Client: The target is a DUF473 domain-containing protein from Archaeoglobi, and the binder is an antibody Fv. Here are the two starting points, numbered sequentially along each chain.
Target sequence: MRCYVISGISRYTIEEVLKGNLRTLELRNVVNISSALNAGIGECVFITTAKNVDLSRGVTGIIAEVERKELTTHTMYYSRNDYFEECEMTAVRLKIRPRGVGRIIQVFRKDILSPVEAEVIQLDHFLAR
Starting antibody, HC and LC variable domains: VH: EVQLLESGGGLVQPGGSLRLSCAASGFTFSDYRMNWVRQAPGKGLEWVSSISAGGGSTYYADSLKGRFTISRDNSKNTLYLQMNSLRAEDTAVYYCARGRYNAFDIWGQGTLVTVSS VL: QSVLTQPPSASGTPGQRVTISCTGTSSNIGGYNYVSWYQQLPGTAPKLLIYGNEFRASGVPNRFSGSKSGTSASLAISGLRSEDFADYYCGTNDYKKRSTVFGGGTRLEIK

Predicted complex (target, then binder):
Amino acid sequence: MRCYVISGISRYTIEEVLKGNLRTLELRNVVNISSALNAGIGECVFITTAKNVDLSRGVTGIIAEVERKELTTHTMYYSRNDYFEECEMTAVRLKIRPRGVGRIIQVFRKDILSPVEAEVIQLDHFLAR
Amino acid sequence: EVQLLESGGGLVQPGGSLRLSCAASGFTFSDYRMNWVRQAPGKGLEWVSSISAGGGSTYYADSLKGRFTISRDNSKNTLYLQMNSLRAEDTAVYYCARGRYNAFDIWGQGTLVTVSS
Amino acid sequence: QSVLTQPPSASGTPGQRVTISCTGTSSNIGGYNYVSWYQQLPGTAPKLLIYGNEFRASGVPNRFSGSKSGTSASLAISGLRSEDFADYYCGTNDYKKRSTVFGGGTRLEIK
Repeated sequence: MRCYVISGISRYTIEEVLKGNLRTLELRNVVNISSALNAGIGECVFITTAKNVDLSRGVTGIIAEVERKELTTHTMYYSRNDYFEECEMTAVRLKIRPRGVGRIIQVFRKDILSPVEAEVIQLDHFLAR
Repeated sequence: EVQLLESGGGLVQPGGSLRLSCAASGFTFSDYRMNWVRQAPGKGLEWVSSISAGGGSTYYADSLKGRFTISRDNSKNTLYLQMNSLRAEDTAVYYCARGRYNAFDIWGQGTLVTVSS
Repeated sequence: QSVLTQPPSASGTPGQRVTISCTGTSSNIGGYNYVSWYQQLPGTAPKLLIYGNEFRASGVPNRFSGSKSGTSASLAISGLRSEDFADYYCGTNDYKKRSTVFGGGTRLEIK
């Protein structure tokens, strides 16, 4: 099955998703935002601890269905050269329905700004409703 | 109410071009993959093309040989199909379909494209 | 010539149960792809009946059911009614073709 990849997710987050304690991801990395914006509702995402640059055959993760997407903004503050600056950053809140554990058999990369996709096989099957 | 309304079909000569449009309403258009599916008179369904919710990924049936281009404008809630180098075998009703659940859950009424001399 | 094979026709009488098969390959139904089923009433657009192999779309009566086993999927219609006269299509993704594929359709006649 073909899924958009959500990469670099912490092991703690993966464990909370598997336990059923966490069903919404807040995505702030540009690659993950691109994947989330291109994954339609009812489509597959593949959620993994592997970093984007390390995605390859054999990487394991969670197979999940997109339930809802919400575009949000948040304010970041930083100082630079005696100036105090404020900027708004985009994030995506992605609500998921976990479906199983899977493994990547092929990665599809078009360019640095395109969503990353993978063909995955399901290793373990569960339906959360 | 969720609706999809196709337009832009008509009679065209072989080698000609047409642009189909699909106006979406009643749902958040940018949240969904969109598809074109066609049906030749008296024949079955044939998937033509799909475009990801954000527009970053496009897919085409091999039979099109690069003659068709799918696009979307999420600010206008509109899906497009640019059809070039049209052939008689492209004669069909063209449906706009919303992707959900790895299936097509909402369909438009279709627009007829006739390629004939 | 369709990638998925369906019988071209099926028939039954009111109240009976009919089953429509959809046979594919390891690259589509035999993979981890979900199968969907569509009803097309004469002169109308297709309508989603079943998604995810077995789940009914909103508003679809429970007399429609789907299943998948190996490289085959099946649509079962119990308690046949005259309004079930339609063409029925299966659909799924195909890994090798990087596309969606449909069956050739099955015309269901109600006698």
How does this starting design sit on the target?

Consultant: First, a caution: every pose and every binding estimate here is computed by a model scoring the interface, and nothing has been measured. In the modelled pose, HC does most of the work. Its CDR-H2, from Ser52 to Gly56, lies along the target's Leu37 and Asn38, largely through backbone hydrogen bonds. HC Asp31 and Tyr32 meet the target's Ile41, and HC Arg33 forms a salt bridge with the target's Glu43. HC Tyr59 reaches the target's Arg2 and Glu117, while HC Tyr101 pairs backbone to backbone with the target's Gly42. LC adds Tyr32 near the target's Ile121 and Gln122, and Tyr95 against the target's Glu119.

Client: Take CDR-H1 first. What does glycine in place of Asp31 on HC do?

Consultant: Asp31 shares a backbone hydrogen bond with the target's Ile41, and its side chain rests against Ile41 and Lys69. The mutation is predicted to be harmless: it scores about level with the starting design, which stays the best design so far. Gly31 keeps the backbone bond but loses the side-chain contact, and HC Tyr59 loses its hydrogen bond to the target's Arg2. The aspartate side chain probably contributes little here.

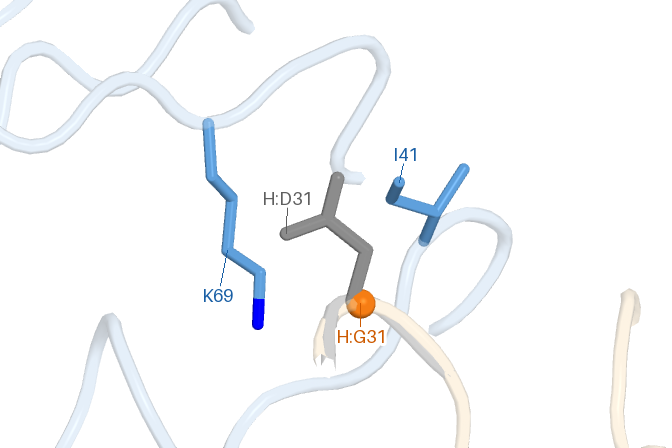
HC Gly31 (orange) in place of Asp31 (gray), with the target's Ile41 and Lys69 in blue. The close-ups each come from a single predicted structure, whose polar contacts are dashed; the text follows the consensus of the predictions, so the two can differ.

Client: Now CDR-H2, with proline in place of Ala53 on HC?

Consultant: Ala53 sits snugly against the target's Asn38 and pairs with it backbone to backbone. The mutation is predicted to weaken binding by a large margin, so alanine stays. The model finds no dependable placement for the variant, and its contacts can't be read. Proline is bulkier and more rigid than alanine, which may not suit so close a spot.

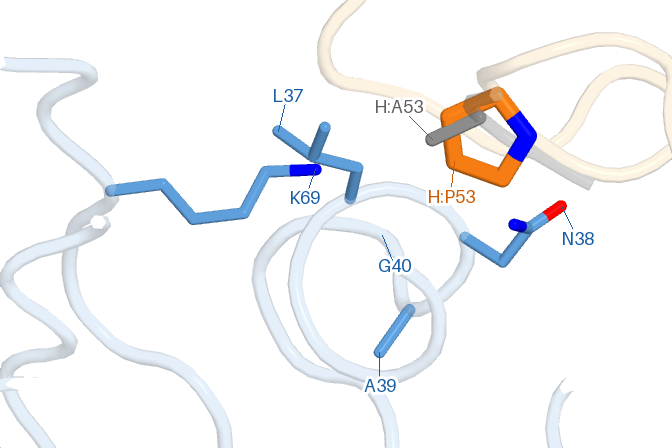
HC Pro53 in place of Ala53, near the target's Leu37, Asn38, Ala39, Gly40 and Lys69.

Client: The next trial pairs two HC mutations: valine in place of Tyr32 and glutamate in place of Gly54. What follows?

Consultant: Tyr32 lies against the target's Ile41. Gly54 makes backbone hydrogen bonds to the target's Leu37 and Asn38. By the score the pair is far inferior to the best design so far, and neither mutation is kept. Again no reliable pose emerges. Valine removes an aromatic ring and glutamate puts a charged side chain where there was none; either could be to blame, and this trial can't separate them.

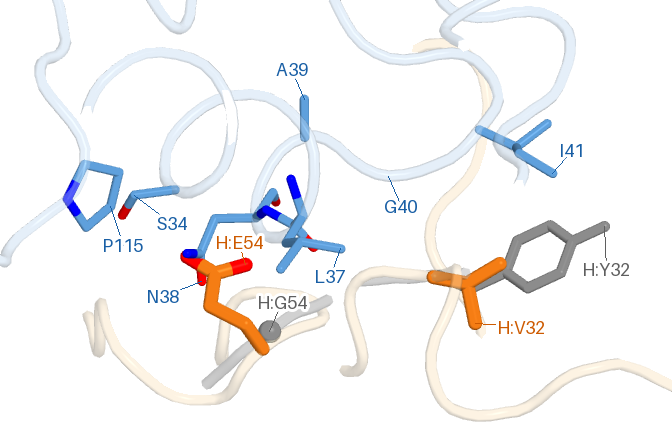
HC Val32 and Glu54 laid onto the earlier design's pose, with the target's Ser34, Leu37, Asn38, Ala39, Gly40, Ile41 and Pro115.

Client: And aspartate in place of Ser52 together with tryptophan in place of Ala53, both on HC?

Consultant: Ser52 hydrogen-bonds to the target's Asn38 and touches it, and Ala53 is the close neighbor already described. The predicted effect is strongly negative, so both original residues remain. The variant has no trustworthy pose to inspect. Tryptophan's size is a plausible problem beside Asn38, but the new charge at position 52 may share the blame.

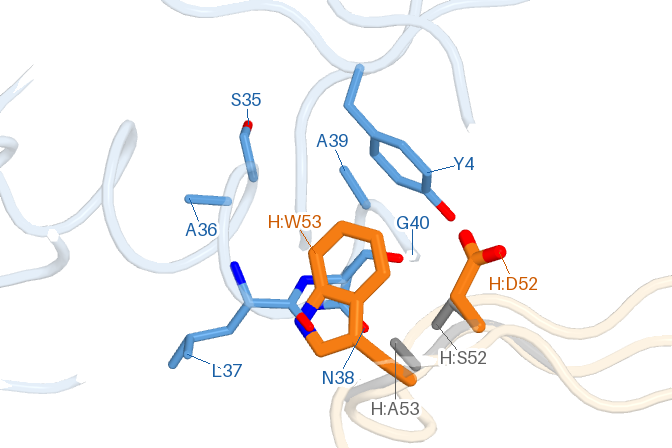
HC Asp52 and Trp53 laid onto the earlier design's pose, with the target's Tyr4, Ser35, Ala36, Leu37, Asn38, Ala39 and Gly40.

Client: What about a gentler change at that spot, threonine in place of Ala53 on HC?

Consultant: The contacts at stake are the same: the backbone pairing and the close fit with the target's Asn38. Even so, this single mutation is predicted to be very harmful, and alanine is retained. The model doesn't settle on a pose. Threonine is only modestly larger than alanine, so the likely inference is that there is little spare room here.

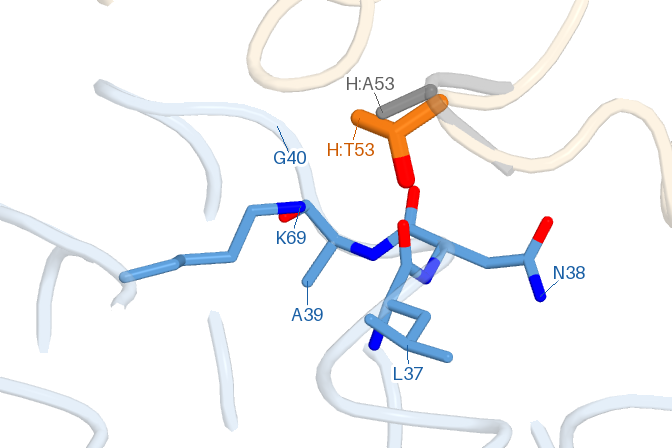
HC Thr53 laid onto the earlier design's pose, with the target's Leu37, Asn38, Ala39, Gly40 and Lys69.

Client: Next come lysine in place of Asp31 and methionine in place of Tyr101, both on HC. How do they fare?

Consultant: Asp31 touches the target's Ile41 and Lys69, and Tyr101 pairs backbone to backbone with the target's Gly42. Together the mutations are predicted to diminish binding, and the best design so far is unchanged. Lys31 keeps its neighbor's contacts and adds a side-chain hydrogen bond to the backbone of the target's Lys69, while HC Ser57 gains one to the target's Glu117. Met101, though, loses the backbone pairing and makes only loose contact. That loss may matter, as may the two like charges of Lys31 and Lys69; the trial doesn't isolate either.

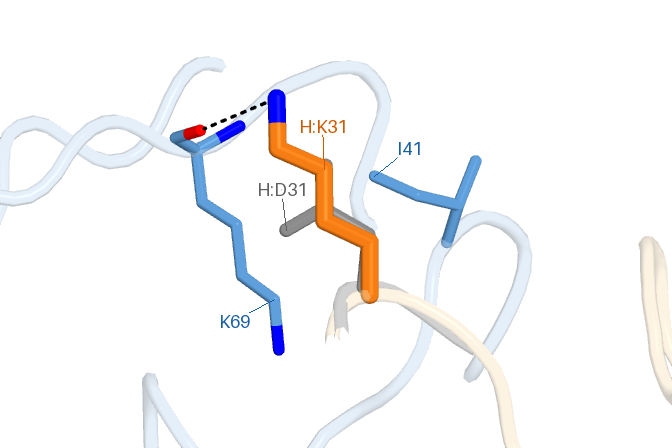
HC Lys31 in place of Asp31, beside the target's Ile41 and Lys69.

Client: Returning to position 54, what happens with leucine in place of Gly54 on HC?

Consultant: Gly54 contributes backbone hydrogen bonds to the target's Leu37 and Asn38. Leucine is far inferior by the score, and the glycine stays. No steady pose is available. Since leucine carries no charge, bulk alone seems enough to cause trouble at this position.

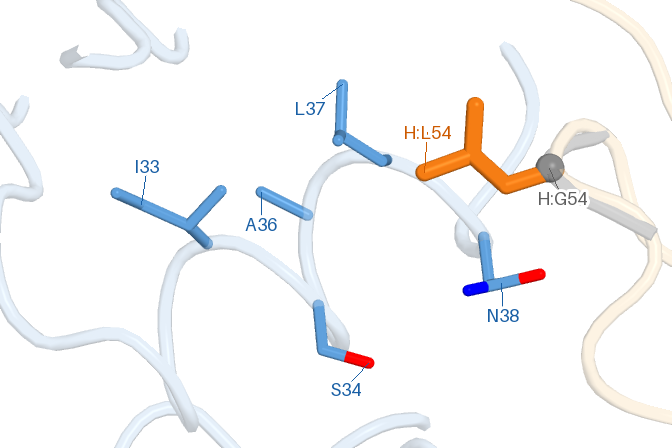
HC Leu54 laid onto the earlier design's pose, with the target's Ile33, Ser34, Ala36, Leu37 and Asn38.

Client: And isoleucine in place of Tyr32 on HC, by itself?

Consultant: Tyr32 rests on the target's Ile41, so a greasy replacement might look reasonable. The model predicts a large loss of binding instead, and tyrosine is kept. With no dependable pose, the contacts can't explain why. Isoleucine lacks the aromatic ring, which suggests that being hydrophobic is not sufficient here.

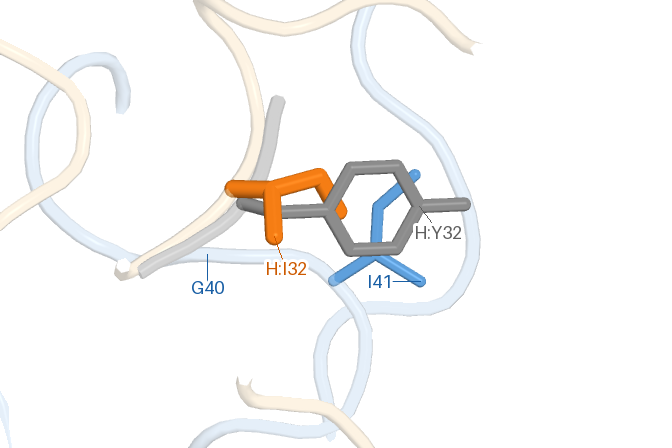
HC Ile32 laid onto the earlier design's pose, with the target's Gly40 and Ile41.

Client: Still in CDR-H2, what does alanine in place of Gly56 on HC do?

Consultant: Gly56 makes a backbone hydrogen bond to the target's Asn38. The mutation is predicted to strengthen binding, so Ala56 is carried forward in a new best design so far. Its backbone now bonds to both Asn38 and Lys110 of the target, and its side chain meets the target's Pro115. Nearby, HC Ser52 gains contact and a hydrogen bond with the target's Tyr4, and HC Ser57 gains a hydrogen bond to Glu117. The small nonpolar methyl probably suits the proline.

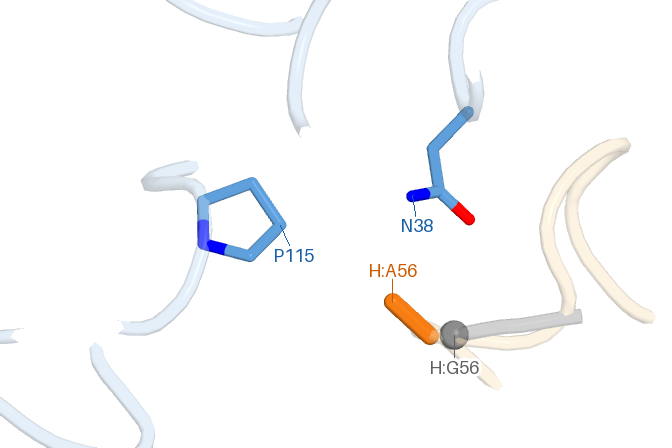
HC Ala56 in place of Gly56, with the target's Asn38 and Pro115.

Client: On that design, what about phenylalanine in place of Asp31 on HC?

Consultant: Asp31 still has its backbone bond to the target's Ile41 and its contact with Ile41 and Lys69. Phenylalanine is predicted to be severely harmful, so aspartate remains. The pose is unsettled. Glycine is tolerated here without any charge, so the ring's bulk is a likelier culprit than the lost negative charge.

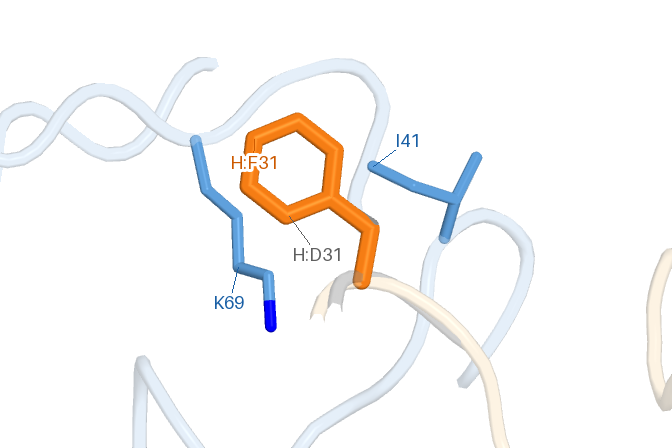
HC Phe31 laid onto the earlier design's pose, with the target's Ile41 and Lys69.

Client: Next is a trial across both chains: glycine in place of Ser52 on HC and histidine in place of Tyr32 on LC?

Consultant: HC Ser52 now touches and hydrogen-bonds to the target's Tyr4 and Asn38. LC Tyr32 touches the target's Gln122 and His125, and its side chain hydrogen-bonds to the backbone of Gln122. The pair is predicted to weaken binding greatly; neither mutation is adopted. No reliable contacts can be read. Glycine does remove serine's polar side chain, a possible cause, but the trial leaves the two changes entangled.

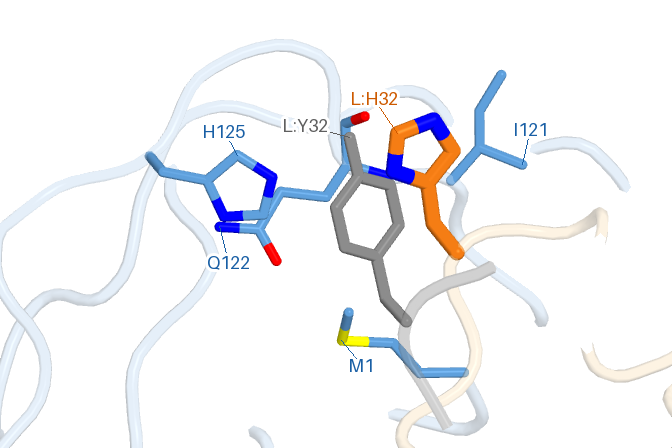
LC His32 in place of Tyr32, with the target's Met1, Ile121, Gln122 and His125.

Client: Then valine in place of Ser57 on HC, with aspartate in place of Tyr32 on LC?

Consultant: HC Ser57 hydrogen-bonds to the target's Tyr4 and Glu117, and LC Tyr32 has the contacts just described. The combined effect is predicted to be positive, and both mutations join the best design so far. Yet Val57 and Asp32 make only loose contacts. HC Arg33 gains a hydrogen bond to the target's Tyr4, while HC Ser52 loses its contacts there and Ala56 loses its bond to Lys110. The contacts don't explain the gain, and it can't be assigned to either mutation.

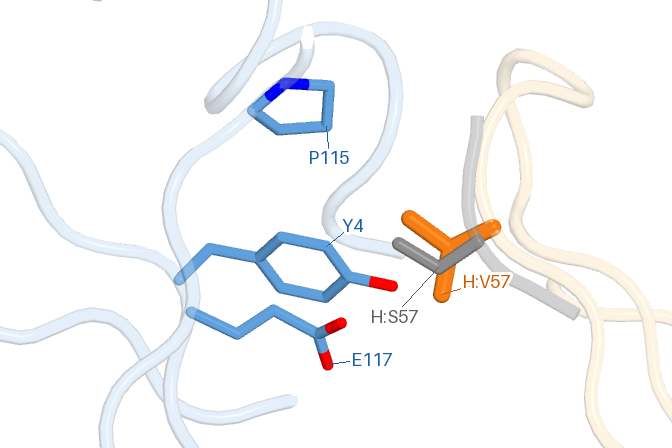
HC Val57 in place of Ser57, with the target's Tyr4, Pro115 and Glu117.

Client: What of glycine in place of Ser30 and arginine in place of Tyr32, both on HC?

Consultant: Ser30 is only loosely near the target's Leu37 and Lys69; Tyr32 lies on Ile41. This trial is inferior by the score, and both original residues stay. Gly30 remains just as loosely placed, and Arg32 still touches Ile41. Swapping an aromatic ring for a charged chain may be the weakness, though the glycine can't be ruled out.

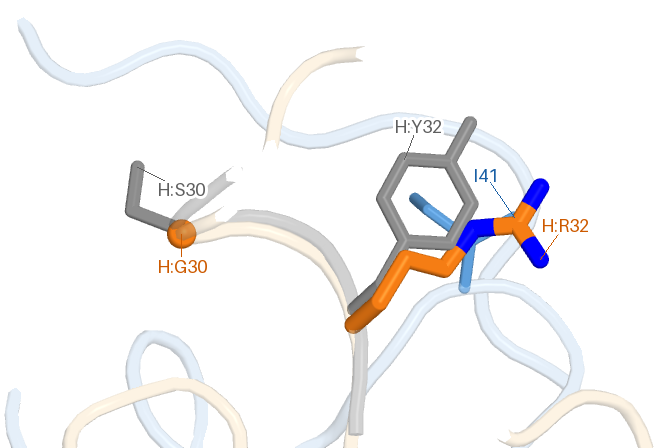
HC Gly30 and Arg32 in place of Ser30 and Tyr32, with the target's Ile41.

Client: And histidine in place of Tyr32 on HC, with lysine in place of Phe55 on LC?

Consultant: HC Tyr32 has its usual contact with the target's Ile41, while LC Phe55 has no steady contact with the target. Together they are predicted to boost binding, and both are carried forward. His32 still rests on Ile41. HC Tyr101 now touches Ile41 and pairs with its backbone, and the side chain of HC Asn102 hydrogen-bonds to the backbone of Gly42. Against that, Ala56 loses its contact with Pro115, and LC Lys55 sits near Arg97 and Arg99 of the target, a like-charge arrangement. Histidine's retained aromatic ring may help, but the two mutations aren't separated.

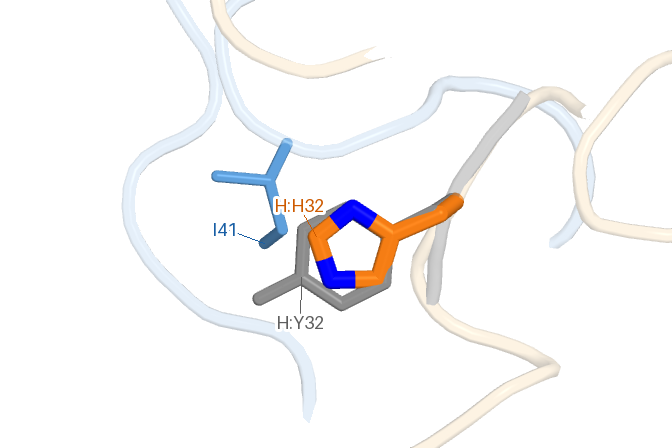
HC His32 in place of Tyr32, with the target's Ile41.

Client: Where does that leave the design?

Consultant: This last version is the best overall, and its predicted advantage over the start is large. It carries His32, Ala56 and Val57 on HC, and Asp32 and Lys55 on LC.
Final antibody, HC and LC variable domains: VH: EVQLLESGGGLVQPGGSLRLSCAASGFTFSDHRMNWVRQAPGKGLEWVSSISAGGAVTYYADSLKGRFTISRDNSKNTLYLQMNSLRAEDTAVYYCARGRYNAFDIWGQGTLVTVSS VL: QSVLTQPPSASGTPGQRVTISCTGTSSNIGGDNYVSWYQQLPGTAPKLLIYGNEKRASGVPNRFSGSKSGTSASLAISGLRSEDFADYYCGTNDYKKRSTVFGGGTRLEIK

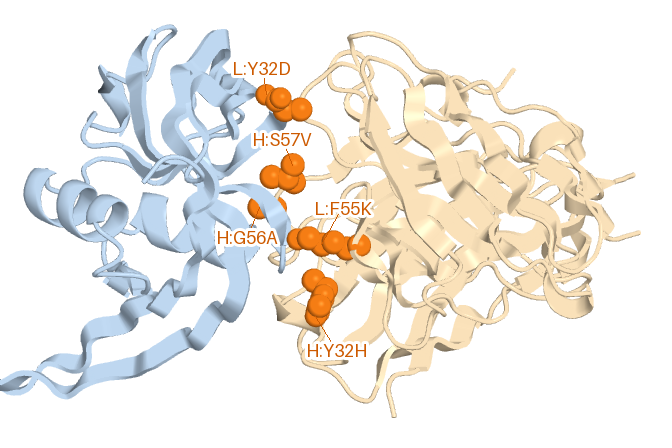
The whole final complex, target in pale blue and binder in pale orange, with the side chains changed from the start as orange spheres.

Client: So what does this target want from a binder?

Consultant: The predictions favor a compact CDR-H2 against the target's Leu37 and Asn38. Keep HC position 53 as alanine and 54 as glycine: every larger residue tried at either scores far worse, alone or in company. Position 56 favors alanine over glycine, a gain seen in isolation. Serine at 52 looks worth keeping, though its replacements were tried only alongside other mutations.

Against the target's Ile41, HC position 32 favors an aromatic ring, tyrosine or histidine; isoleucine fails alone, and valine and arginine fare badly in pairs. At HC 31, aspartate or glycine is acceptable, phenylalanine is to be avoided, and lysine is doubtful. HC Arg33 pairs with the target's Glu43 and is best left alone, though no trial tests it. HC Tyr101 also merits keeping, with the caution that its only replacement came with another mutation.

Valine at HC 57 and aspartate at LC 32 are favored only as a pair, and lysine at LC 55 only alongside HC His32. That lysine faces target arginines, so its own value remains open.